Scientist: The target is fluorescence recovery protein from Pseudomonadota: MHDLKWSAAEKKLAHHVFEAALTTELAEIMADFKARAAAITQPQEIWPLQEYLARKQREIDRKYDYRYSQLLFVFGQLIREERVQEAQLAGLSEEKLGYIRRSASL

The starting nanobody is: DVQLQESGGGLVQAGGSLRLSCAASGSISDFYAMGWWRQAPGKEREFVARITFLGSTDLADSVKGRFTISIDSAENTLALQMNRLKPEDTAVYYCFAEREDDYWGQGTQVTVSS

Co-folded model of the target and the binder:
């Protein structure tokens, strides 16, 4: 049973868990940016801060891919990073949870 | 219910330009990404361009350097600027958006004459 279909209930759960994790991580980035900005004292320190933001933008874009072909890998990565617990995904089918667990152990 | 409406298609001579627009019924800022796919007669639908809510863009190799994708959040529109058009660009162009599901427009015809 490798044909991964998503029910309406599963889509709602996935959207909720995904968006909560994304919102939290963006809030962390914003807080860190504010702290870094407050700490600079010389004009040339602006450019490393710009590079920090560009790196974070690329990291978020790469990690948070809300295409259903990618979601199981996304959740695996979020579990590895301890941003999501498997219990939050309990409404997904056992087949999907199995793929997520395997992805999380890589 | 999400509705996507394309506009700006039409007939243009090779070497010319067109600008496609896509209006969404809800706020465009609610989508994780938006973009364009196209389907030529007798061919499968193919990827053209995608832009994320953070502004990162991805374009198919066949259109890089000629097409530009953009979002105007204040106008609530997605745009595709198509320059140096070729007959091979002739297709129906579909707007798509990614959120809890994939949403598609009805398509707009682009025809490039030689």
């Amino acid at each position: 049973m490798h044909d991964l279909k998503w029910s309406a209930a599963e889509k709602k759960l996935a959207h909720h868990v995904f968006e909560a994790a994304l919102t939290t991580e963006l809030a962390e980035i914003m807080a860190d940016f504010k702290a870094r900005a407050a700490a600079i004292t010389q004009p040339q320190e602006i450019w490393p801060l710009q590079e920090y933001l560009a790196r974070k933008q690329r990291e978020i874009d790469r990690k948070y891919d809300y295409r259903y072909s990618q979601l199981l890998f996304v959740f695996g990565q979020l579990i590895r990073e301890e941003r999501v617990q498997e219990a939050q995904l309990a409404g997904l089918s056992e087949e999907k949870l199995g793929y997520i667990r395997r992805s999380a152990s890589l | 219910d999400v509705q996507l409406q394309e506009s700006g298609g039409g007939l243009v001579q090779a070497g010319g330009s067109l600008r496609l627009s896509c209006a969404a019924s809800g706020s465009i800022s609610d989508f994780y990404a938006m973009g364009w796919w196209r389907q030529a007669p007798g061919k499968e639908r193919e990827f053209v361009a995608r832009i994320t809510f953070l502004g990162s863009t991805d374009l198919a190799d066949s259109v890089k350097g000629r097409f530009t994708i953009s979002i105007d959040s204040a106008e609530n529109t997605l745009a595709l600027q198509m320059n140096r058009l070729k007959p091979e660009d002739t297709a129906v162009y579909y707007c798509f958006a990614e959120r809890e599901d994939d949403y598609w427009g009805q398509g707009t015809q682009v025809t490039v004459s030689s």

How does it sit on the target?

Colleague: It has no reliably predicted position. All structures and outcomes here are computed, with no binding measured. Numbering runs sequentially along each chain, without an antibody scheme.

Scientist: So there are no contacts to go by. Would the nanobody mutations T52N in CDR2, with E98M and R99W in CDR3, leave it binding any differently?

Colleague: Yes, more weakly, by prediction. It remains unplaced, so contacts cannot explain why. The start stays our baseline.

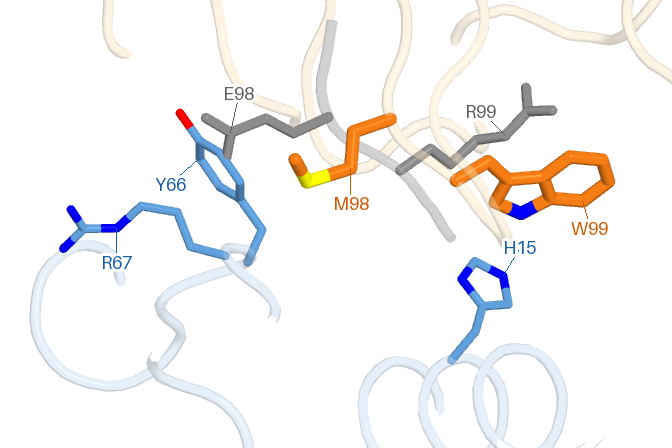
E98M and R99W near target His15, Tyr66 and Arg67, with old side chains gray, new ones orange and target residues blue. Here and below, any dashes link polar atoms that lie close in one sampled model; the discussion ignores those that don't recur across predictions.

Scientist: From the same unplaced start, does a variant with Y32W in CDR1, T52Y and R99N retain less affinity?

Colleague: No, it is predicted to hold far more, and becomes the baseline. Trp32 hydrogen-bonds to the target backbone at Asp61 and Tyr64 and lies against Asp65, Tyr66 and Arg67. Tyr52 rests on target Asp61 and Arg62, while Asn99 grazes Tyr66 and Arg67. The larger rings may supply anchoring surface, though no mutation is isolated.

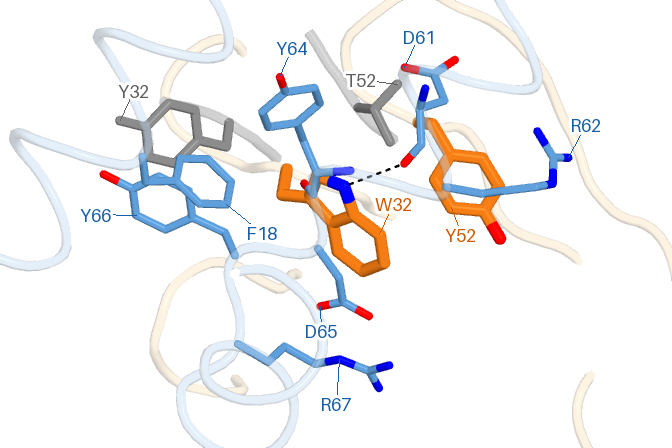
Y32W and T52Y beside target Asp61, Arg62 and Tyr64 through Arg67.

Scientist: Near that Tyr52, binder Leu54 contacts target Gln57, Ile60 and Asp61, and binder Asp58 forms a salt bridge with Arg62. How do Y52G, L54P and D58A change affinity?

Colleague: They probably lower it sharply, and the predicted placement dissolves. Removing a ring, a charge and, through proline, a backbone hydrogen-bond donor plausibly undoes CDR2's grip.

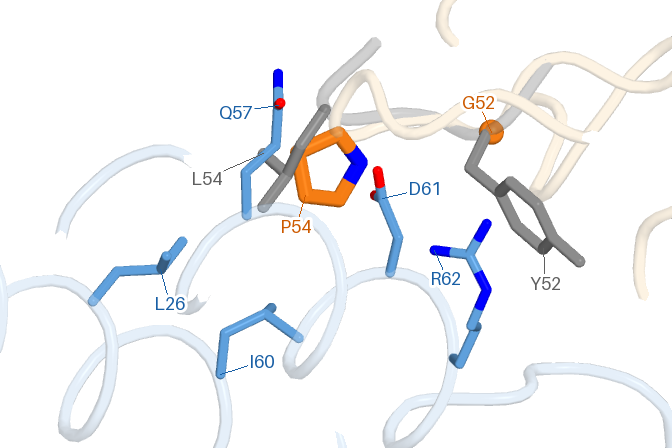
L54P and Y52G overlaid on the baseline pose, near target Gln57, Asp61 and Arg62.

Scientist: Y52R, L54F and T57S alter two of those helix contacts, plus Thr57, which brushes target Arg62. Would binding differ?

Colleague: Yes, it is predicted to be far weaker, with no settled position. Arginine may be repelled by target Arg62, and phenylalanine may fit poorly in leucine's place.

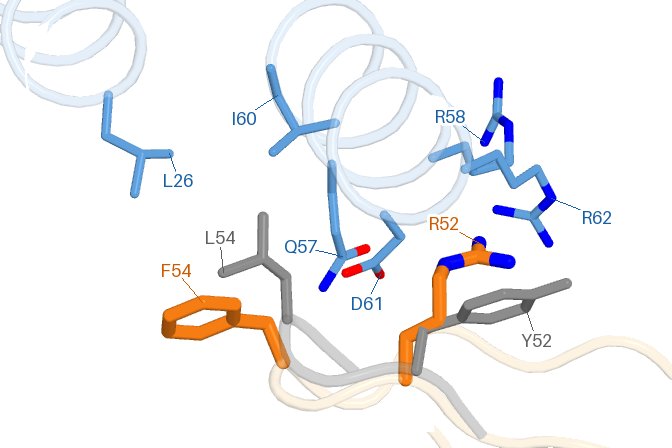
L54F and Y52R overlaid on the baseline pose, near target Ile60, Asp61 and Arg62.

Scientist: Binder Phe53 lies against target Leu22, Ile60 and Asp61, and binder Glu100 against His15, Tyr66 and Tyr68. Does the F53D, T57E, E100Y variant retain less affinity?

Colleague: Yes, far less in the prediction, which cannot place it. Trading a hydrophobic ring for a negative charge beside target Asp61 is a likely cost.

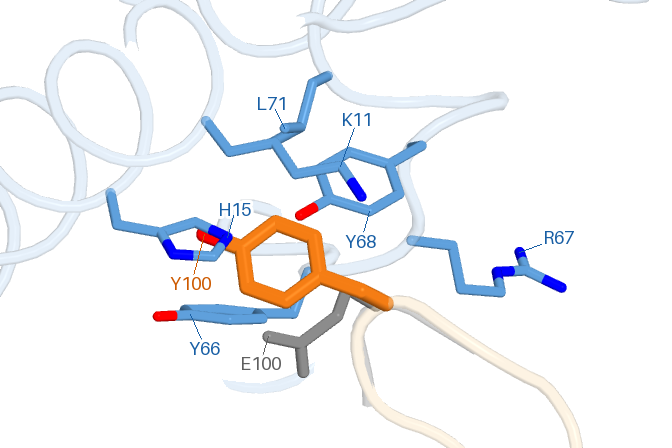
E100Y overlaid on the baseline pose, near target His15, Tyr66 and Tyr68.

Scientist: How do F53A, L54Y and D58Q change affinity, given that they replace the hydrophobic pair on the target helices and the partner of target Arg62?

Colleague: They are expected to lower it greatly. No dependable arrangement emerges, perhaps because alanine leaves a gap and neutral glutamine cannot form the salt bridge.

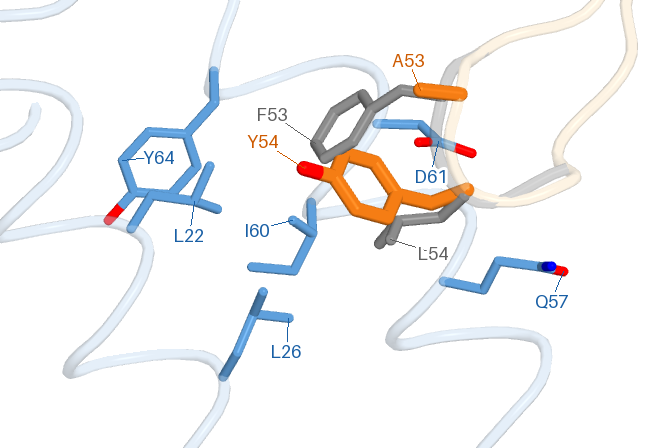
L54Y and F53A overlaid on the baseline pose, near target Leu22 and Ile60.

Scientist: Binder Ser56 sits against target Gln57 and Arg58 and hydrogen-bonds to Asp61 and Arg62. Binder Glu98 pairs with target Arg67. Would S56K and E98Y, with F53R at the hydrophobic contact, alter binding?

Colleague: Yes, modelled binding is far weaker, and the position uncertain. Long, positive side chains may suit neither serine's close polar site nor phenylalanine's hydrophobic one.

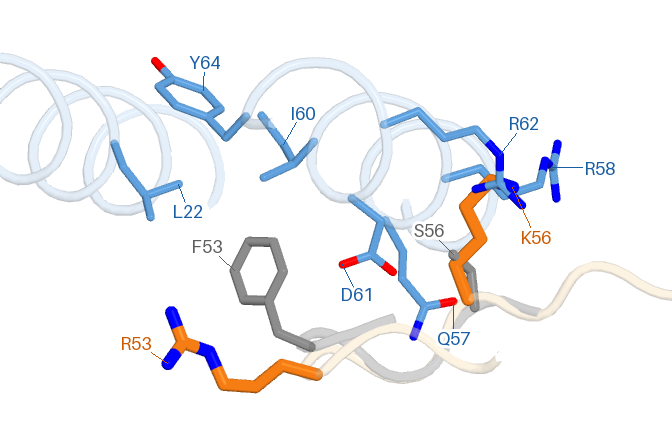
S56K and F53R overlaid on the baseline pose, near target Leu22, Arg58 and Asp61.

Scientist: Y52M and S56P change contacts with target Asp61 and Arg62, and E98D shortens the partner of Arg67. Does this variant retain less affinity?

Colleague: Yes, much less is predicted, with no clear docking. Proline cannot donate serine's backbone or side-chain hydrogen bonds, which may contribute.

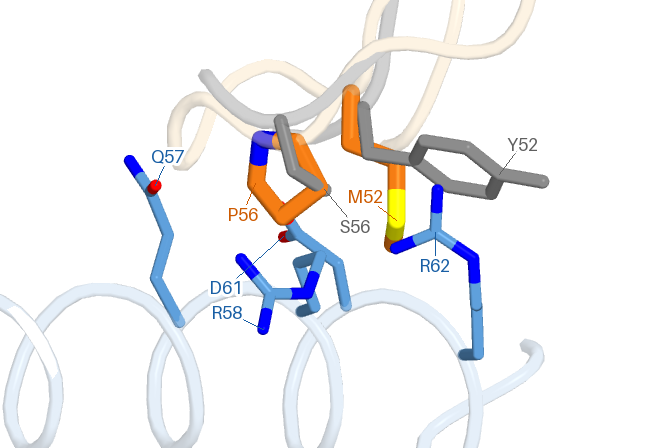
S56P and Y52M overlaid on the baseline pose, near target Asp61 and Arg62.

Scientist: Binder Trp32 lies along the target loop, where Glu98 pairs with target Arg67 and Asn99 makes only glancing contact. How do W32Y, E98R and N99Y change affinity?

Colleague: They are predicted to raise it greatly, making this the baseline. The restored Tyr32 meets target Phe18 and Tyr66 and hydrogen-bonds to Glu19. Tyr99 hydrogen-bonds to target His15, rests on Tyr66 and pairs backbones with Arg67. Arg98 lies against target Arg67 despite their like charges, while binder Asp102 gains a salt bridge to Arg67 and binder Phe53 reaches target Tyr64. Together, these contacts may outweigh the repulsion.

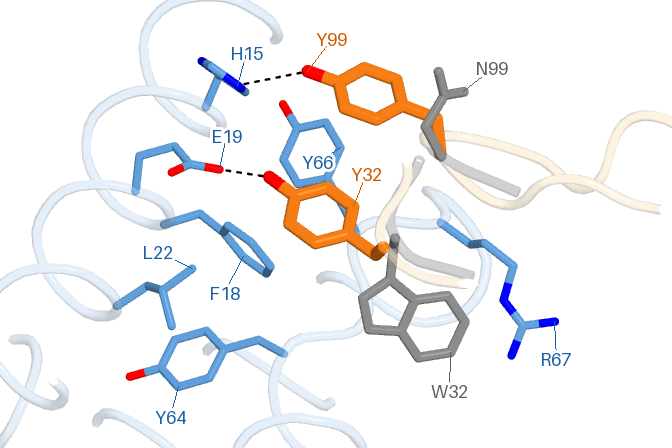
W32Y and N99Y beside target His15, Phe18, Glu19, Tyr66 and Arg67.

Scientist: Binder Glu100 now touches target Tyr66 and pairs backbones with Tyr68. Binder Asp101 skims Arg67, and Tyr52 still covers target Asp61 and Arg62. Would Y52T, E100N and D101L alter binding?

Colleague: Yes, computed binding is far weaker. Asn100 and Leu101 keep similar contacts, but Thr52 hydrogen-bonds to target Asp61 without reaching Arg62. Binder Phe53 loses target Asp61 and Tyr64, and Leu54 gains target Leu26 but loses its bond to Asp61, suggesting that CDR2 seats less well.

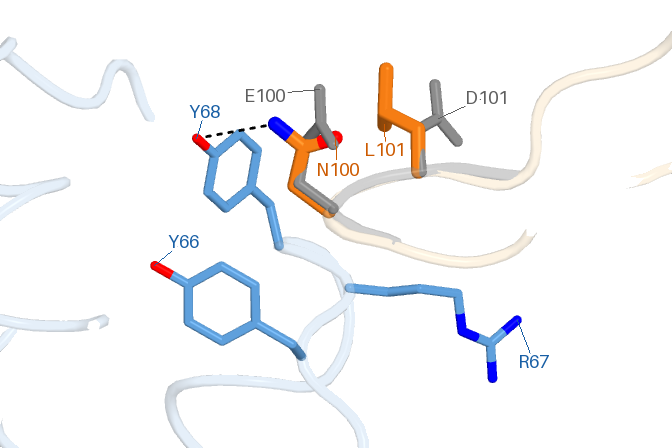
E100N and D101L beside target Tyr66, Arg67 and Tyr68.

Scientist: Binder Ser56 and the Thr57 backbone both hydrogen-bond to target Arg62, while Arg98 touches target Arg67. Does the S56L, T57E, R98Y variant retain less affinity?

Colleague: Yes, it is predicted to retain less. Leu56 keeps the backbone bond to target Asp61 but lacks serine's hydroxyl, Glu57 makes no lasting contact, and Tyr98 rests on target Arg67. Binder Tyr32 shifts from target Phe18, Glu19 and Tyr66 to Asp61 and Tyr64. The lost hydrogen bonds probably matter.

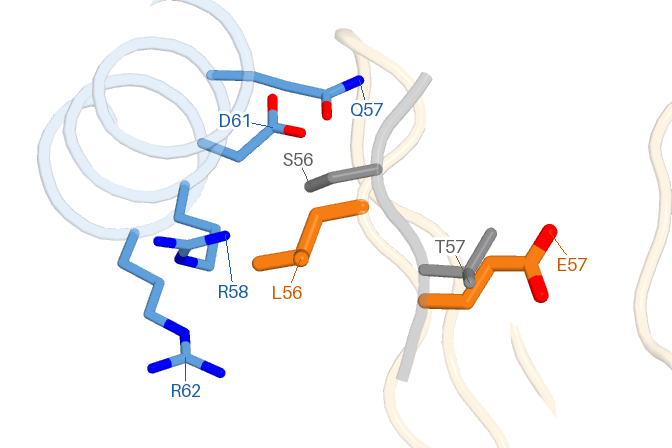
S56L and T57E beside target Gln57, Arg58, Asp61 and Arg62.

Scientist: Y32N replaces the ring at target Phe18 and Glu19, D58E lengthens the partner of Arg62, and R98D reverses the charge beside Arg67. How does affinity change?

Colleague: It falls steeply in the prediction. Glu58 keeps the salt bridge, but Asp98 touches target Arg67 without forming one, and Asn32 hardly reaches the target. Binder Thr57 and Tyr99 lose their backbone bonds. Removing the repulsion apparently cannot compensate.

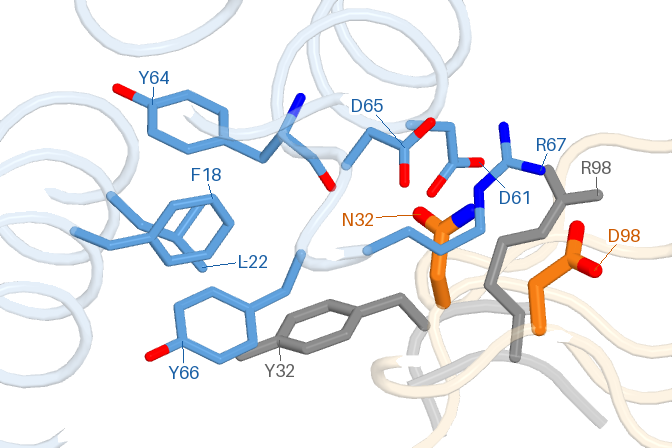
Y32N and R98D near target Phe18, Tyr66 and Arg67.

Scientist: Binder Gly55 grazes target Gln57 and Asp61, while Arg98 and Tyr99 meet the target loop. Would G55R, R98L and Y99P leave binding any different?

Colleague: Yes, far weaker, as modelled. Arg55 makes a backbone bond to target Asp61, and Leu98 and Pro99 still touch the loop, but Tyr99's hydrogen bonds disappear. Binder Tyr32, Tyr52 and Phe53 lose contacts with target Glu19, Arg62 and Leu22 respectively, and binder Arg50 approaches the like-charged Arg67. The cost seems spread across the interface.

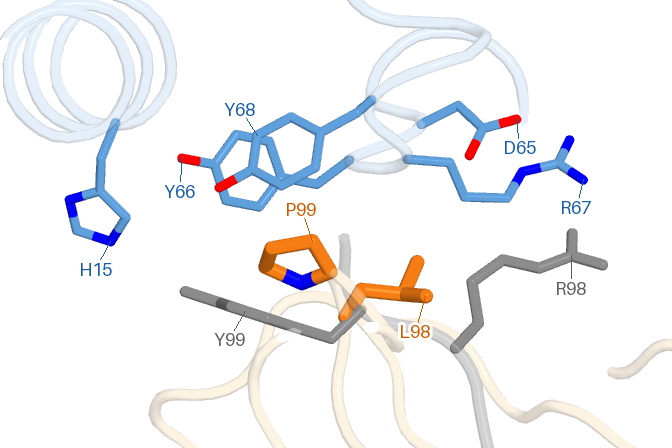
Y99P and R98L near target His15, Tyr66, Arg67 and Tyr68.

Scientist: Y32F removes the hydroxyl bonded to target Glu19, L54V shortens the side chain against Ile60, and D58S removes the charge facing Arg62. Does this variant retain less affinity?

Colleague: Yes, far less by prediction, with no trustworthy placement. Losing two polar links and some packing together may be too much.

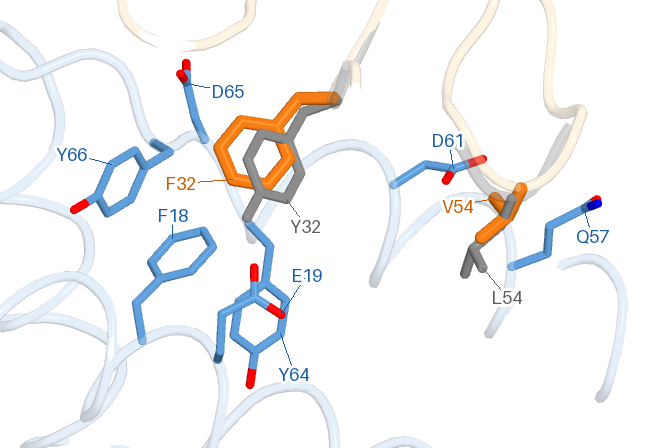
Y32F and L54V overlaid on the baseline pose, near target Phe18, Glu19 and Gln57.

Scientist: How do L54Y, G55D and S56D, in the turn lying against target Gln57 and Asp61, change affinity?

Colleague: Predicted affinity drops heavily, and the nanobody has no definite position. Two new carboxylates may repel target Asp61.

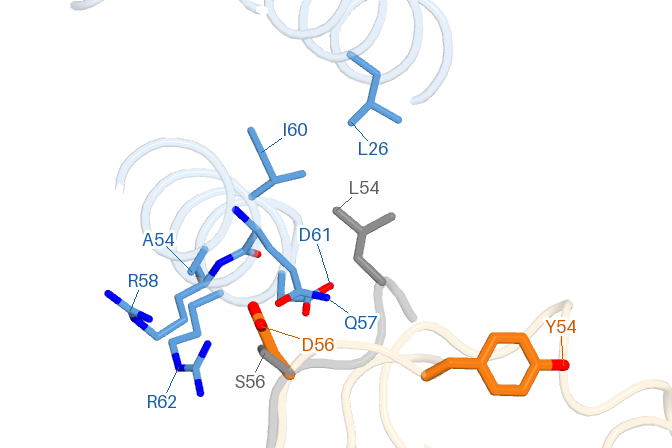
L54Y and S56D overlaid on the baseline pose, near target Gln57, Ile60 and Asp61.

Scientist: Binder Ser29 has no consistent contact, Tyr52 covers target Asp61 and Arg62, and Asp102 pairs with target Arg67. Would S29L, Y52T and D102E alter binding?

Colleague: Yes, it is computed to be far weaker, with no secure docking. Both variants restoring Thr52 fare badly, suggesting the ring matters, though each carries other mutations.

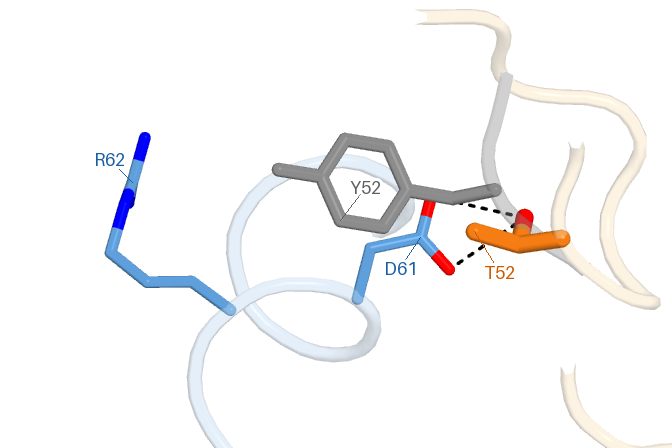
Y52T beside target Asp61 and Arg62.

Scientist: Binder Phe53 meets target Leu22, Asp61 and Tyr64, while Asp101 and Asp102 face target Arg67. Does the F53K, D101T, D102W variant retain less affinity?

Colleague: Yes, much less is expected, and its position is unresolved. It plausibly gives up both hydrophobic packing and a salt bridge.

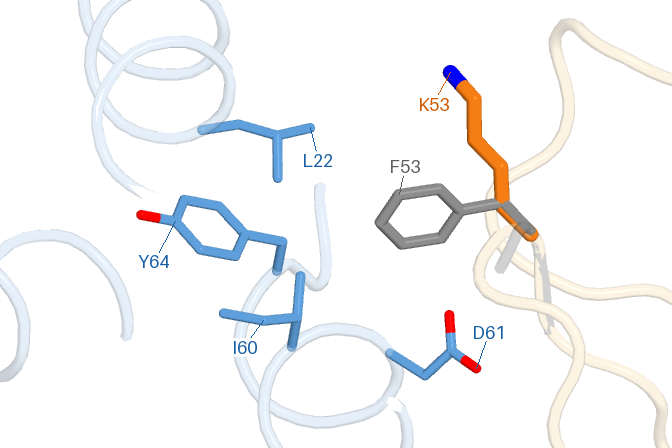
F53K overlaid on the baseline pose, near target Leu22, Asp61 and Tyr64.

Scientist: How do Y52D, L54F and S56A, all at residues touching target Asp61, change affinity?

Colleague: They probably lower it greatly, as the prediction finds no convincing fit. Aspartate may repel target Asp61, and alanine lacks serine's hydrogen-bonding hydroxyl.

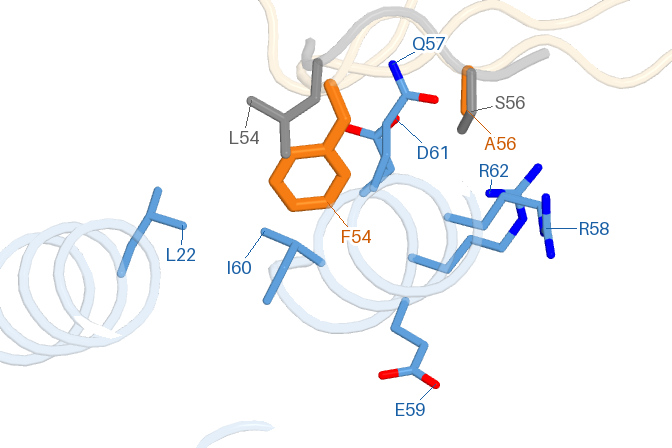
L54F and S56A overlaid on the baseline pose, near target Gln57, Asp61 and Arg62.

Scientist: Which design comes out best overall?

Colleague: The baseline reached through W32Y, E98R and N99Y. It differs from the start by T52Y, E98R and R99Y, and is predicted to bind far better, through a confidently modelled interface: DVQLQESGGGLVQAGGSLRLSCAASGSISDFYAMGWWRQAPGKEREFVARIYFLGSTDLADSVKGRFTISIDSAENTLALQMNRLKPEDTAVYYCFARYEDDYWGQGTQVTVSS

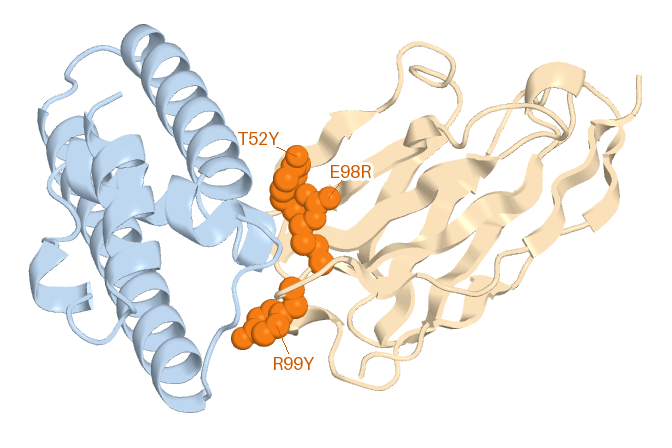
The final complex, with the target pale blue, the binder pale orange and side chains differing from the start as orange spheres.

Scientist: What does this target want from a binder?

Colleague: Mutations come in threes, so individual preferences are inferences. Around target Asp61 and Arg62, the predictions favor a CDR2 with aromatic Tyr52, hydrophobic Phe53 and Leu54, small polar Ser56, a backbone bond from Thr57, and acidic Asp58.

They also favor tyrosines at binder positions 32 and 99, whose rings meet target Tyr66 while they hydrogen-bond to Glu19 and His15. Binder Tyr99 and Glu100 pair backbones with the target loop, and Asp102 supplies a negative charge for target Arg67, beside which binder Arg98 is tolerated.

They disfavor variants that put charges at binder positions 52, 53 or 56, rings at 54, or prolines where the backbone hydrogen-bonds, as well as those that strip away the contacting hydroxyls and salt bridges.